# Side-chain swaps in a minibinder for a luciferase domain-containing protein

The target is a luciferase domain-containing protein from Thermomonosporaceae.

Target sequence: MRRGRRPRSVSYAELALGRFRDWPLTACRADCPPGRALSLDGRQIVHLHQGNLAEVLLTEQVARRLTEALTASGRVAIPPDTGWVQVHLDTESDLFLLQSLVSLAIKANAPVQGPSRRATTACPHVRPTRA

Starting binder: QIRARIREKEDGLEFVIEFDDLDAVKSFVKNFVKNMEKNLGLKVEMEEDEEKKKVTVTVKPKDEDYDKRRALALAKLHFAILAEMMNLDPEVEQ

Co-folded model of the target and the binder:
Amino acid sequence: MRRGRRPRSVSYAELALGRFRDWPLTACRADCPPGRALSLDGRQIVHLHQGNLAEVLLTEQVARRLTEALTASGRVAIPPDTGWVQVHLDTESDLFLLQSLVSLAIKANAPVQGPSRRATTACPHVRPTRA
Amino acid sequence: QIRARIREKEDGLEFVIEFDDLDAVKSFVKNFVKNMEKNLGLKVEMEEDEEKKKVTVTVKPKDEDYDKRRALALAKLHFAILAEMMNLDPEVEQ
């Protein structure tokens, strides 16, 4: 019976998609399955994978400038030389961090974004690091 | 012109933003402060000085049992992100 029972496991990834609904991003399928993505002008800058893994394309330049703070936080992984950063969405504070990172990614990719069609810097989808 | 500094204190962080346009910076910072307090379990205070064109955000753990090192590192990260959003290179004072 669907009444009174709804997928209670609205994952933090699904909550994140809801929070970005009015942002200048288009929801689509991630280039690296399985998962969802948010695209800025045809470029995927956010990936949401199974296990509540979020990836955000900050660019290499911005990620380098923030490396110390990102690493010290203990919440963000920085695959080298990709421009992507990774956050597991386990808590509300992780959603807040994701919102901050996506805000920055929109800014970082808007003015320096070449006409890069569906080009994504290699998505560093981390194999189940929780396994 | 906007300048940002992060000052590490023994019991917290102090984020100082100097600005020419109060309204542009103030609402942005207020929303950020509200989210930090709600989502990070920190005590966050915001002081505005319109004459000096300065906003000071002070961040402290709510209690001693909290993992304050992780929470303060997250707050510092959020301040660094905010500075990047404003095209600033915040100076960290030790």

Every structure here, and every verdict on whether binding rises, falls or holds, is computed rather than measured.

## Ala73Leu + Leu77Ile + Ala80Leu + Glu84Ile

Do these swaps cost us anything against the starting design, our incumbent? Yes, a great deal of predicted binding is lost. In the binder's second helix, Leu77 nestles among target Ala69, Leu70, Ser73 and Leu97, while Glu84 forms a salt bridge with target Arg65. The mutant adopts another pose, with no lasting contact from any swapped residue. Enlarging both alanines may crowd the interface, and isoleucine cannot replace the charge at 84.

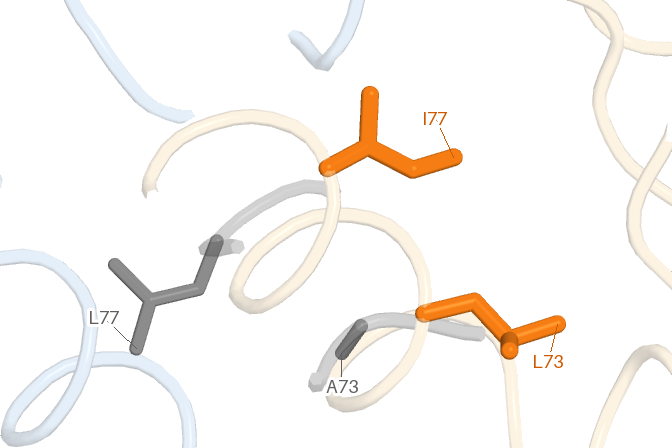
Leu77Ile and Ala73Leu, with the old binder overlaid on the new pose (old side chains gray, new ones orange, target residues blue wherever close enough to draw, which none is here). Dashes in these pictures mark polar contacts in a single prediction; the text follows the consensus of the predictions, so the two can differ.

## Glu8Val + Asn35Gln + Leu74Val + His78Gln

Does this mutant bind less well than the incumbent? No, it is predicted to bind about as well. Binder Gln78 reproduces the histidine's role, touching target Phe96 and Leu97 and hydrogen-bonding to Ser100, plausibly because it offers similar reach and a polar tip. Gln35, in the binder's first helix, still meets target Phe96. Val74 only grazes target Arg75, where leucine rested, and position 8 stays clear. The incumbent is retained.

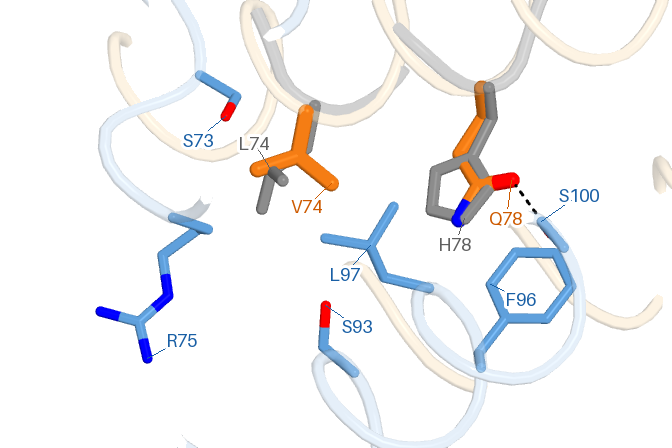
His78Gln and Leu74Val beside target Ser73, Arg75, Phe96, Leu97 and Ser100.

## Glu8Val + Asn35Arg + His78Asn + Met85Leu

Is the interaction likely to be reinforced by these swaps? No, the prediction is that it is undermined. Binder Asn78, shorter than glutamine, seems unable to bridge the gap: the hydrogen bond to target Ser100 disappears and Phe96 is only brushed. Leu85 keeps methionine's contacts with target Ser103 and Leu104 but misses Lys107. Arg35 still lies against target Phe96, and Val8 remains uninvolved.

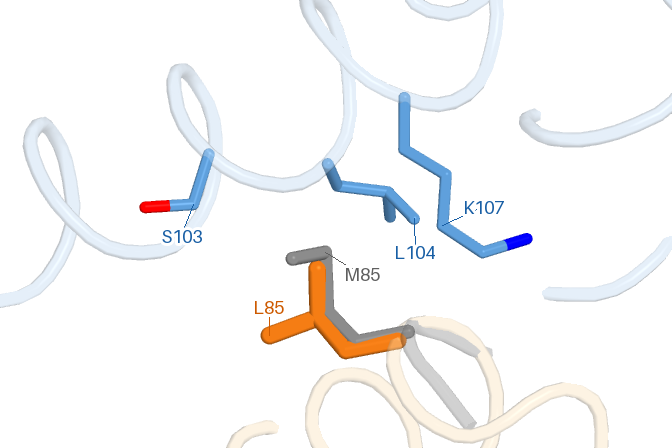
Met85Leu beside target Ser103, Leu104 and Lys107.

## Asn39Gln + Ile81Pro + Glu84Lys

How is binding affected by this trio? Very negatively in the prediction, which finds no dependable placement for the binder. In the incumbent, Asn39 touches target Ser93 and Phe96, and Ile81 sits against target Ser100, Leu101 and Leu104. Proline probably disrupts the helix at 81, while Lys84 would bring a positive charge toward target Arg65.

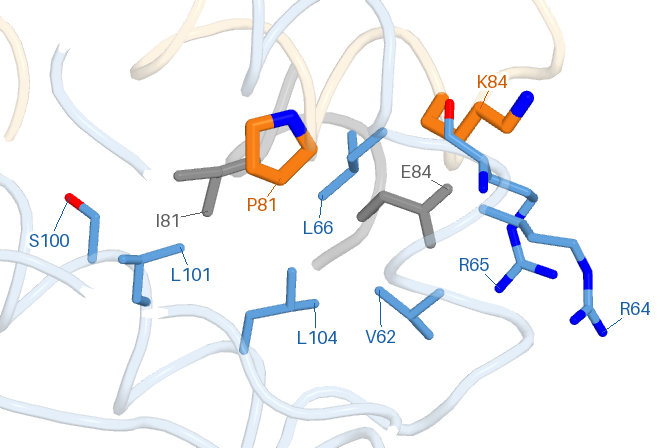
Ile81Pro and Glu84Lys overlaid on the incumbent's pose, near target Arg65, Leu66, Ser100, Leu101 and Leu104.

## Asn39Tyr + Leu77Met + Ile81Gln

Is this mutant predicted to be the better binder? No, it is predicted to be far worse, and its pose is uncertain. Binder Leu77 and Ile81 normally cover a patch rich in target leucines. Burying a polar glutamine there is a plausible penalty, though the flexible Met77 and bulky Tyr39 may contribute.

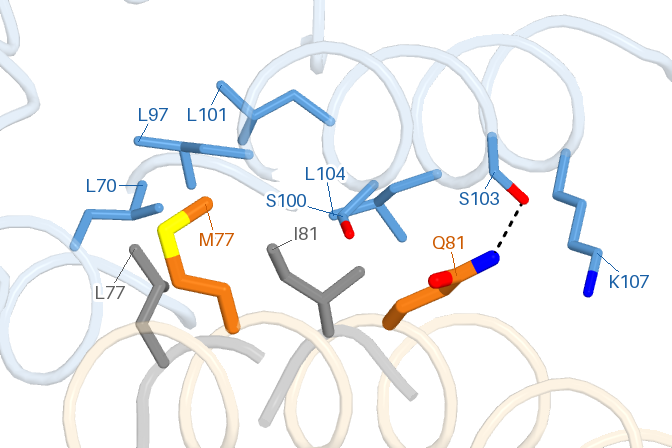
Leu77Met and Ile81Gln near target Leu70, Leu97, Leu101 and Leu104.

## Asn35Leu + Ala73Val + Leu77Phe

Does binding rise after these swaps? No, computed binding falls. Binder Phe77 reaches target Val76 and Leu101 and keeps Leu70 and Leu97, but gives up Ala69 and Ser73. Val73 now touches target Ser73, and Leu35 stays on target Phe96. Other nonpolar contacts appear, yet binder Asn87 loses its hydrogen bond to target Lys107. The larger ring may be altering how the helix seats.

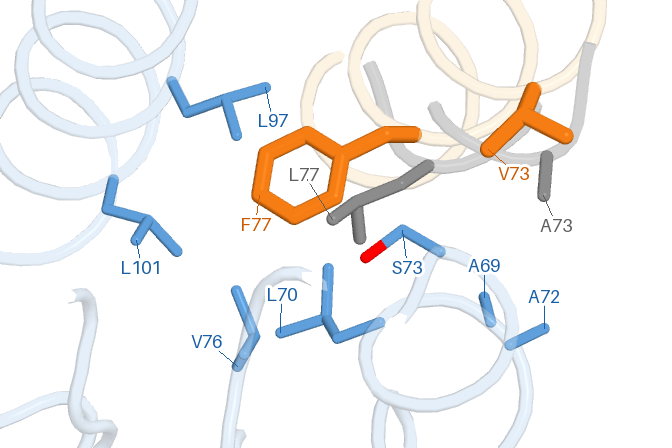
Leu77Phe and Ala73Val among target Ala69, Leu70, Ser73, Val76, Leu97 and Leu101.

## Leu40Thr + Glu84Gly

Does Leu40Thr + Glu84Gly cost us anything? Yes, the predicted loss of binding is large. Binder Thr40 preserves leucine's contact with target Phe96, so suspicion falls on Gly84. It has no side chain to pair with target Arg65 or cover Leu66 and Leu104, and glycine tends to loosen helices. Binder Leu77 also slips off target Ala69 and Ser73, and Asn87 loses its hydrogen bond.

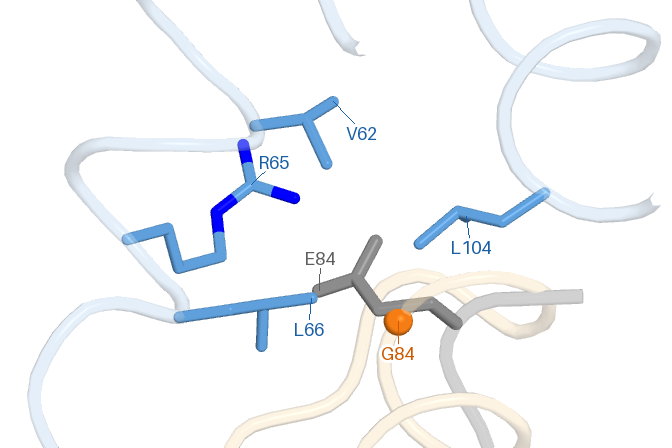
Glu84Gly beside target Val62, Arg65, Leu66 and Leu104.

## Leu74Val + Leu77Phe

Does the Leu74Val + Leu77Phe mutant bind less well than the incumbent? Yes, much less well, according to the model. Binder Phe77 again trades target Ala69 and Ser73 for Val76 and Leu101, while Val74 leaves target Arg75. Because Val74 was tolerated in an earlier mutant, the phenylalanine, alone or in this pairing, is the likelier cause. The contacts do not explain the size of the drop.

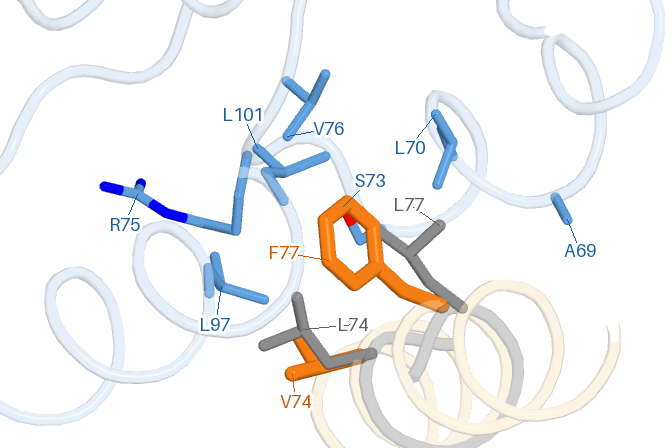
Leu77Phe and Leu74Val near target Leu70, Arg75, Val76, Leu97 and Leu101.

## His78Thr + Ile81Tyr + Glu84Asn

Are these swaps likely to reinforce the interaction? No, they are predicted to undermine it severely. The pose shifts, and binder Tyr81 leaves target Leu101 and Leu104 for a spot by Trp23, hydrogen-bonding to Gln99. Asn84 exchanges the salt bridge for hydrogen bonds to target Ser103, and Thr78 retains only target Phe96. The new polar links apparently cannot repay the loss of the original fit.

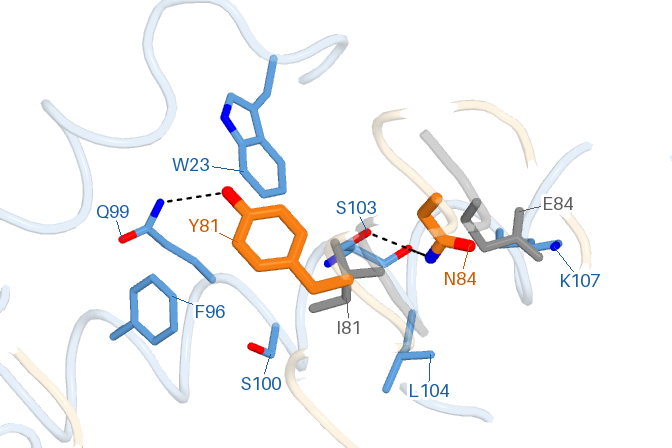
Ile81Tyr and Glu84Asn, with the old binder overlaid on the new pose, near target Trp23, Gln99, Ser100 and Ser103.

## Phe32Tyr + Asn35Phe + Leu77Ile + Ala80Ser

How is binding affected by this set? Negatively, the prediction says. Binder Tyr32 adds a hydrogen bond to target Ser100, where phenylalanine made no lasting contact. However, Ile77 holds only target Leu70 out of leucine's former partners, suggesting that branching near the backbone suits this pocket poorly. Phe35 and Ser80 engage the target much as their predecessors do.

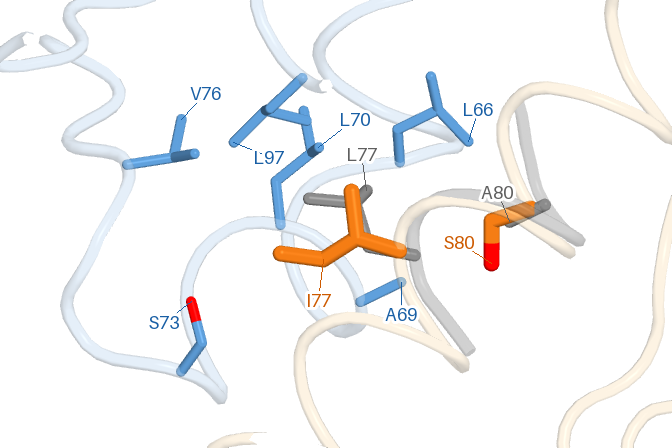
Leu77Ile and Ala80Ser near target Leu66, Ala69, Leu70, Ser73 and Leu97.

## Leu40Lys + Glu84Arg + Asp89Trp

Is this mutant predicted to bind better? No, it is predicted to bind worse. Binder Arg84 still touches target Leu104 but cannot form a salt bridge with Arg65, and Lys40 abandons target Phe96. In a binder loop, Trp89 spreads over target Val62, Arg65 and Leu66, where aspartate only skimmed Arg65. That added coverage may soften the losses, but it is not tested alone.

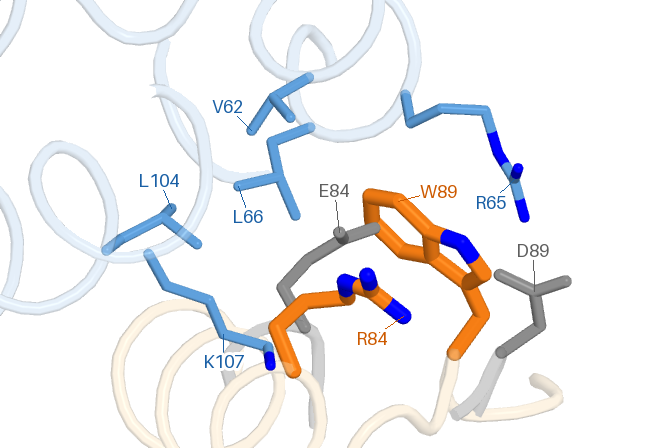
Glu84Arg and Asp89Trp near target Val62, Arg65, Leu66 and Leu104.

## Phe32Ile + Asn35Pro + Leu40Arg + Leu74Pro

Does binding rise with these changes? No, it is expected to fall. Binder positions 35 and 40, along with the unchanged Asn39, all let go of target Phe96, and Pro74 leaves target Arg75. Ile32 makes no lasting contact. A proline in each helix probably distorts the binding face, and arginine, like lysine, seems a poor substitute for Leu40.

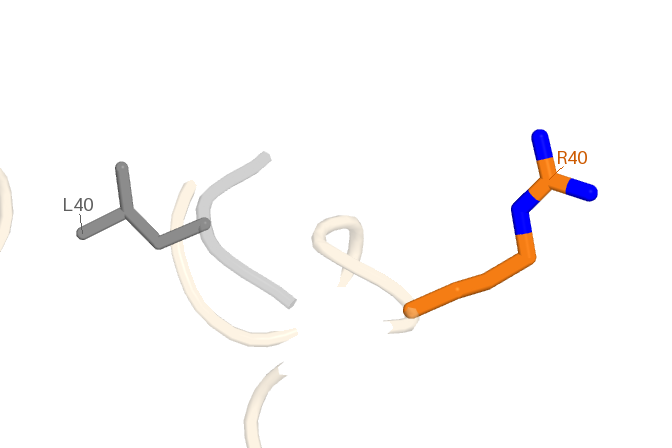
Leu40Arg, with the old binder overlaid on the new pose and no target residue near enough to draw.

## Leu77Arg + His78Tyr + Ala80Arg

Do we pay anything for these swaps? Yes, predicted binding drops steeply, and no reliable pose emerges. Arg77 would put a charge into the largely nonpolar pocket that leucine fills. Arg80 needs much more room than alanine beside target Leu66 and Ala69, and Tyr78 may be too long for histidine's place by target Ser100.

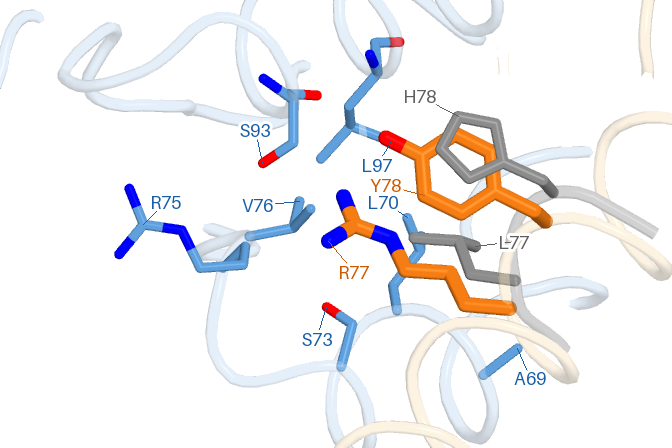
Leu77Arg and His78Tyr overlaid on the incumbent's pose, near target Ala69, Leu70, Ser73 and Leu97.

## Phe32Tyr + Met85Ile + Glu93Ile + Gln94Asn

Does this mutant bind less well than the incumbent? No, it is predicted to bind better, and all its swaps carry forward into the new incumbent. Binder Tyr32 again hydrogen-bonds to target Ser100 and now also leans on Phe96, this time with Leu77 intact. Ile85 keeps target Ser103 and Leu104, and its backbone accepts a hydrogen bond from Lys107 as binder Asn87 loses its own. Binder positions 93 and 94 make no lasting contact. Tyr32 and Ile85 are plausible contributors, but neither is isolated.

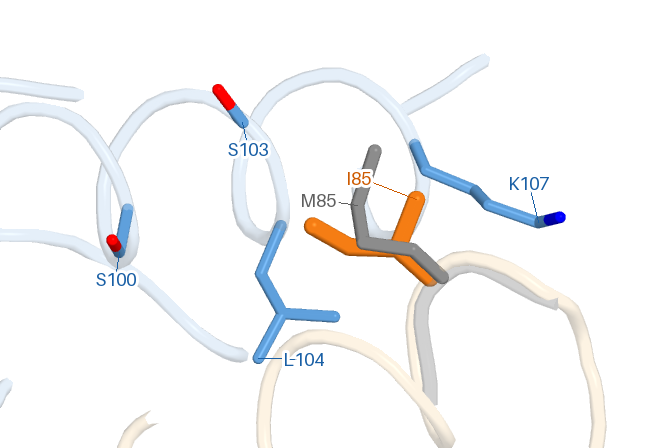
Met85Ile beside target Ser100, Ser103, Leu104 and Lys107.

## Asn39Gly + Leu74Glu + Ala80Pro + Ile81Thr

Is this combination likely to reinforce the interaction? No, it is predicted to weaken it greatly, leaving the binder's placement in doubt. Pro80 probably kinks the second helix beside position 81, where the smaller, polar threonine would cover target Leu101 and Leu104 less well. Gly39 removes a side chain from target Phe96, and Glu74 puts a charge where leucine skims target Leu97.

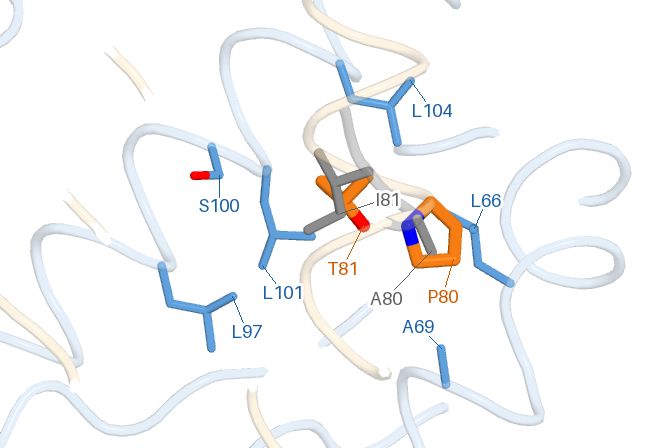
Ile81Thr and Ala80Pro overlaid on the incumbent's pose, near target Leu66, Ala69, Leu101 and Leu104.

## Val44Thr + Ala73Asn + Asn87Gly

How is binding affected by these swaps? Positively, in the prediction, so this mutant becomes the incumbent. Where alanine only brushes the target, binder Asn73 rests on target Ala72 and hydrogen-bonds to its backbone, a natural job for a short amide. Thr44 is away from the interface, and Gly87 remains marginal at target Lys107. The gain comes despite lost hydrogen bonds from binder His78 and the Ile85 backbone. Asn73 is the most visible candidate, though its share is unknown.

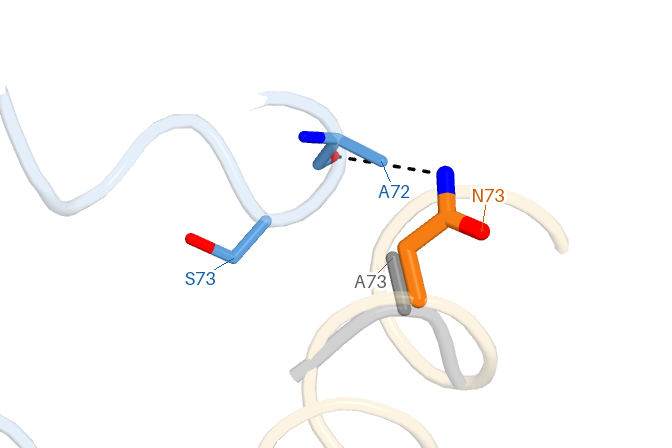
Ala73Asn beside target Ala72 and Ser73.

## Lys26Ile + Pro90Thr

Is the Lys26Ile + Pro90Thr mutant predicted to be the better binder? Yes, it is predicted to be better, and it takes over as incumbent. Neither binder position, 26 in the first helix or 90 in a strand, has lasting contact with the target before or after. The contacts offer no explanation, though an effect on the binder's own fold is possible.

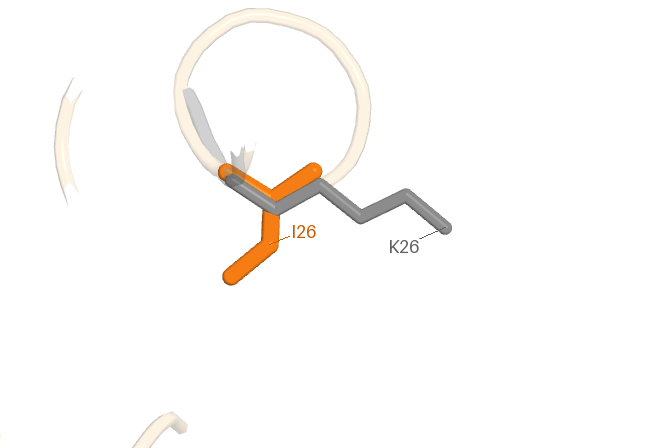
Lys26Ile, with no target residue near enough to draw.

## What this target wants from a binder

The best design overall carries Lys26Ile + Phe32Tyr + Val44Thr + Ala73Asn + Met85Ile + Asn87Gly + Pro90Thr + Glu93Ile + Gln94Asn. It is predicted to bind far better than the start, with a confidently modelled interface.

Final binder: QIRARIREKEDGLEFVIEFDDLDAVISFVKNYVKNMEKNLGLKTEMEEDEEKKKVTVTVKPKDEDYDKRRALNLAKLHFAILAEIMGLDTEVIN

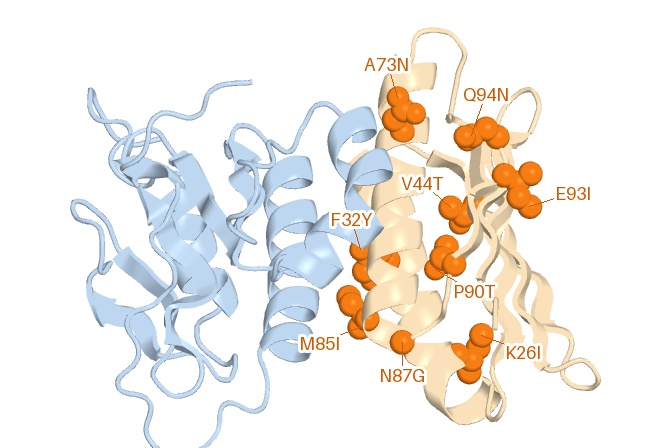
The whole final complex, with the target pale blue, the binder pale orange and side chains that differ from the start as orange spheres.

The predictions favor keeping the core of the binder's second helix: leucine at 77 among target Ala69, Leu70, Ser73 and Leu97, isoleucine at 81 against target Leu101 and Leu104, and glutamate at 84 paired with target Arg65. Every mutant altering one of these fares worse, although always with other swaps present. Position 78 appears to need the reach of histidine or glutamine, and position 80 is best left as alanine.

Around that core, the predictions favor surrounding target Phe96 with binder Tyr32, Asn35, Met36, Asn39 and Leu40, of which position 35 keeps its contact with the widest range of side chains. The best design also uses Tyr32 to hydrogen-bond to target Ser100, Asn73 to reach the backbone of target Ala72, and Ile85 to cover target Leu104.

They argue against proline in either helix, positive charge at 40, 77 or 84, and polar side chains at 81. At 77, even other nonpolar side chains appear to fit less well than leucine.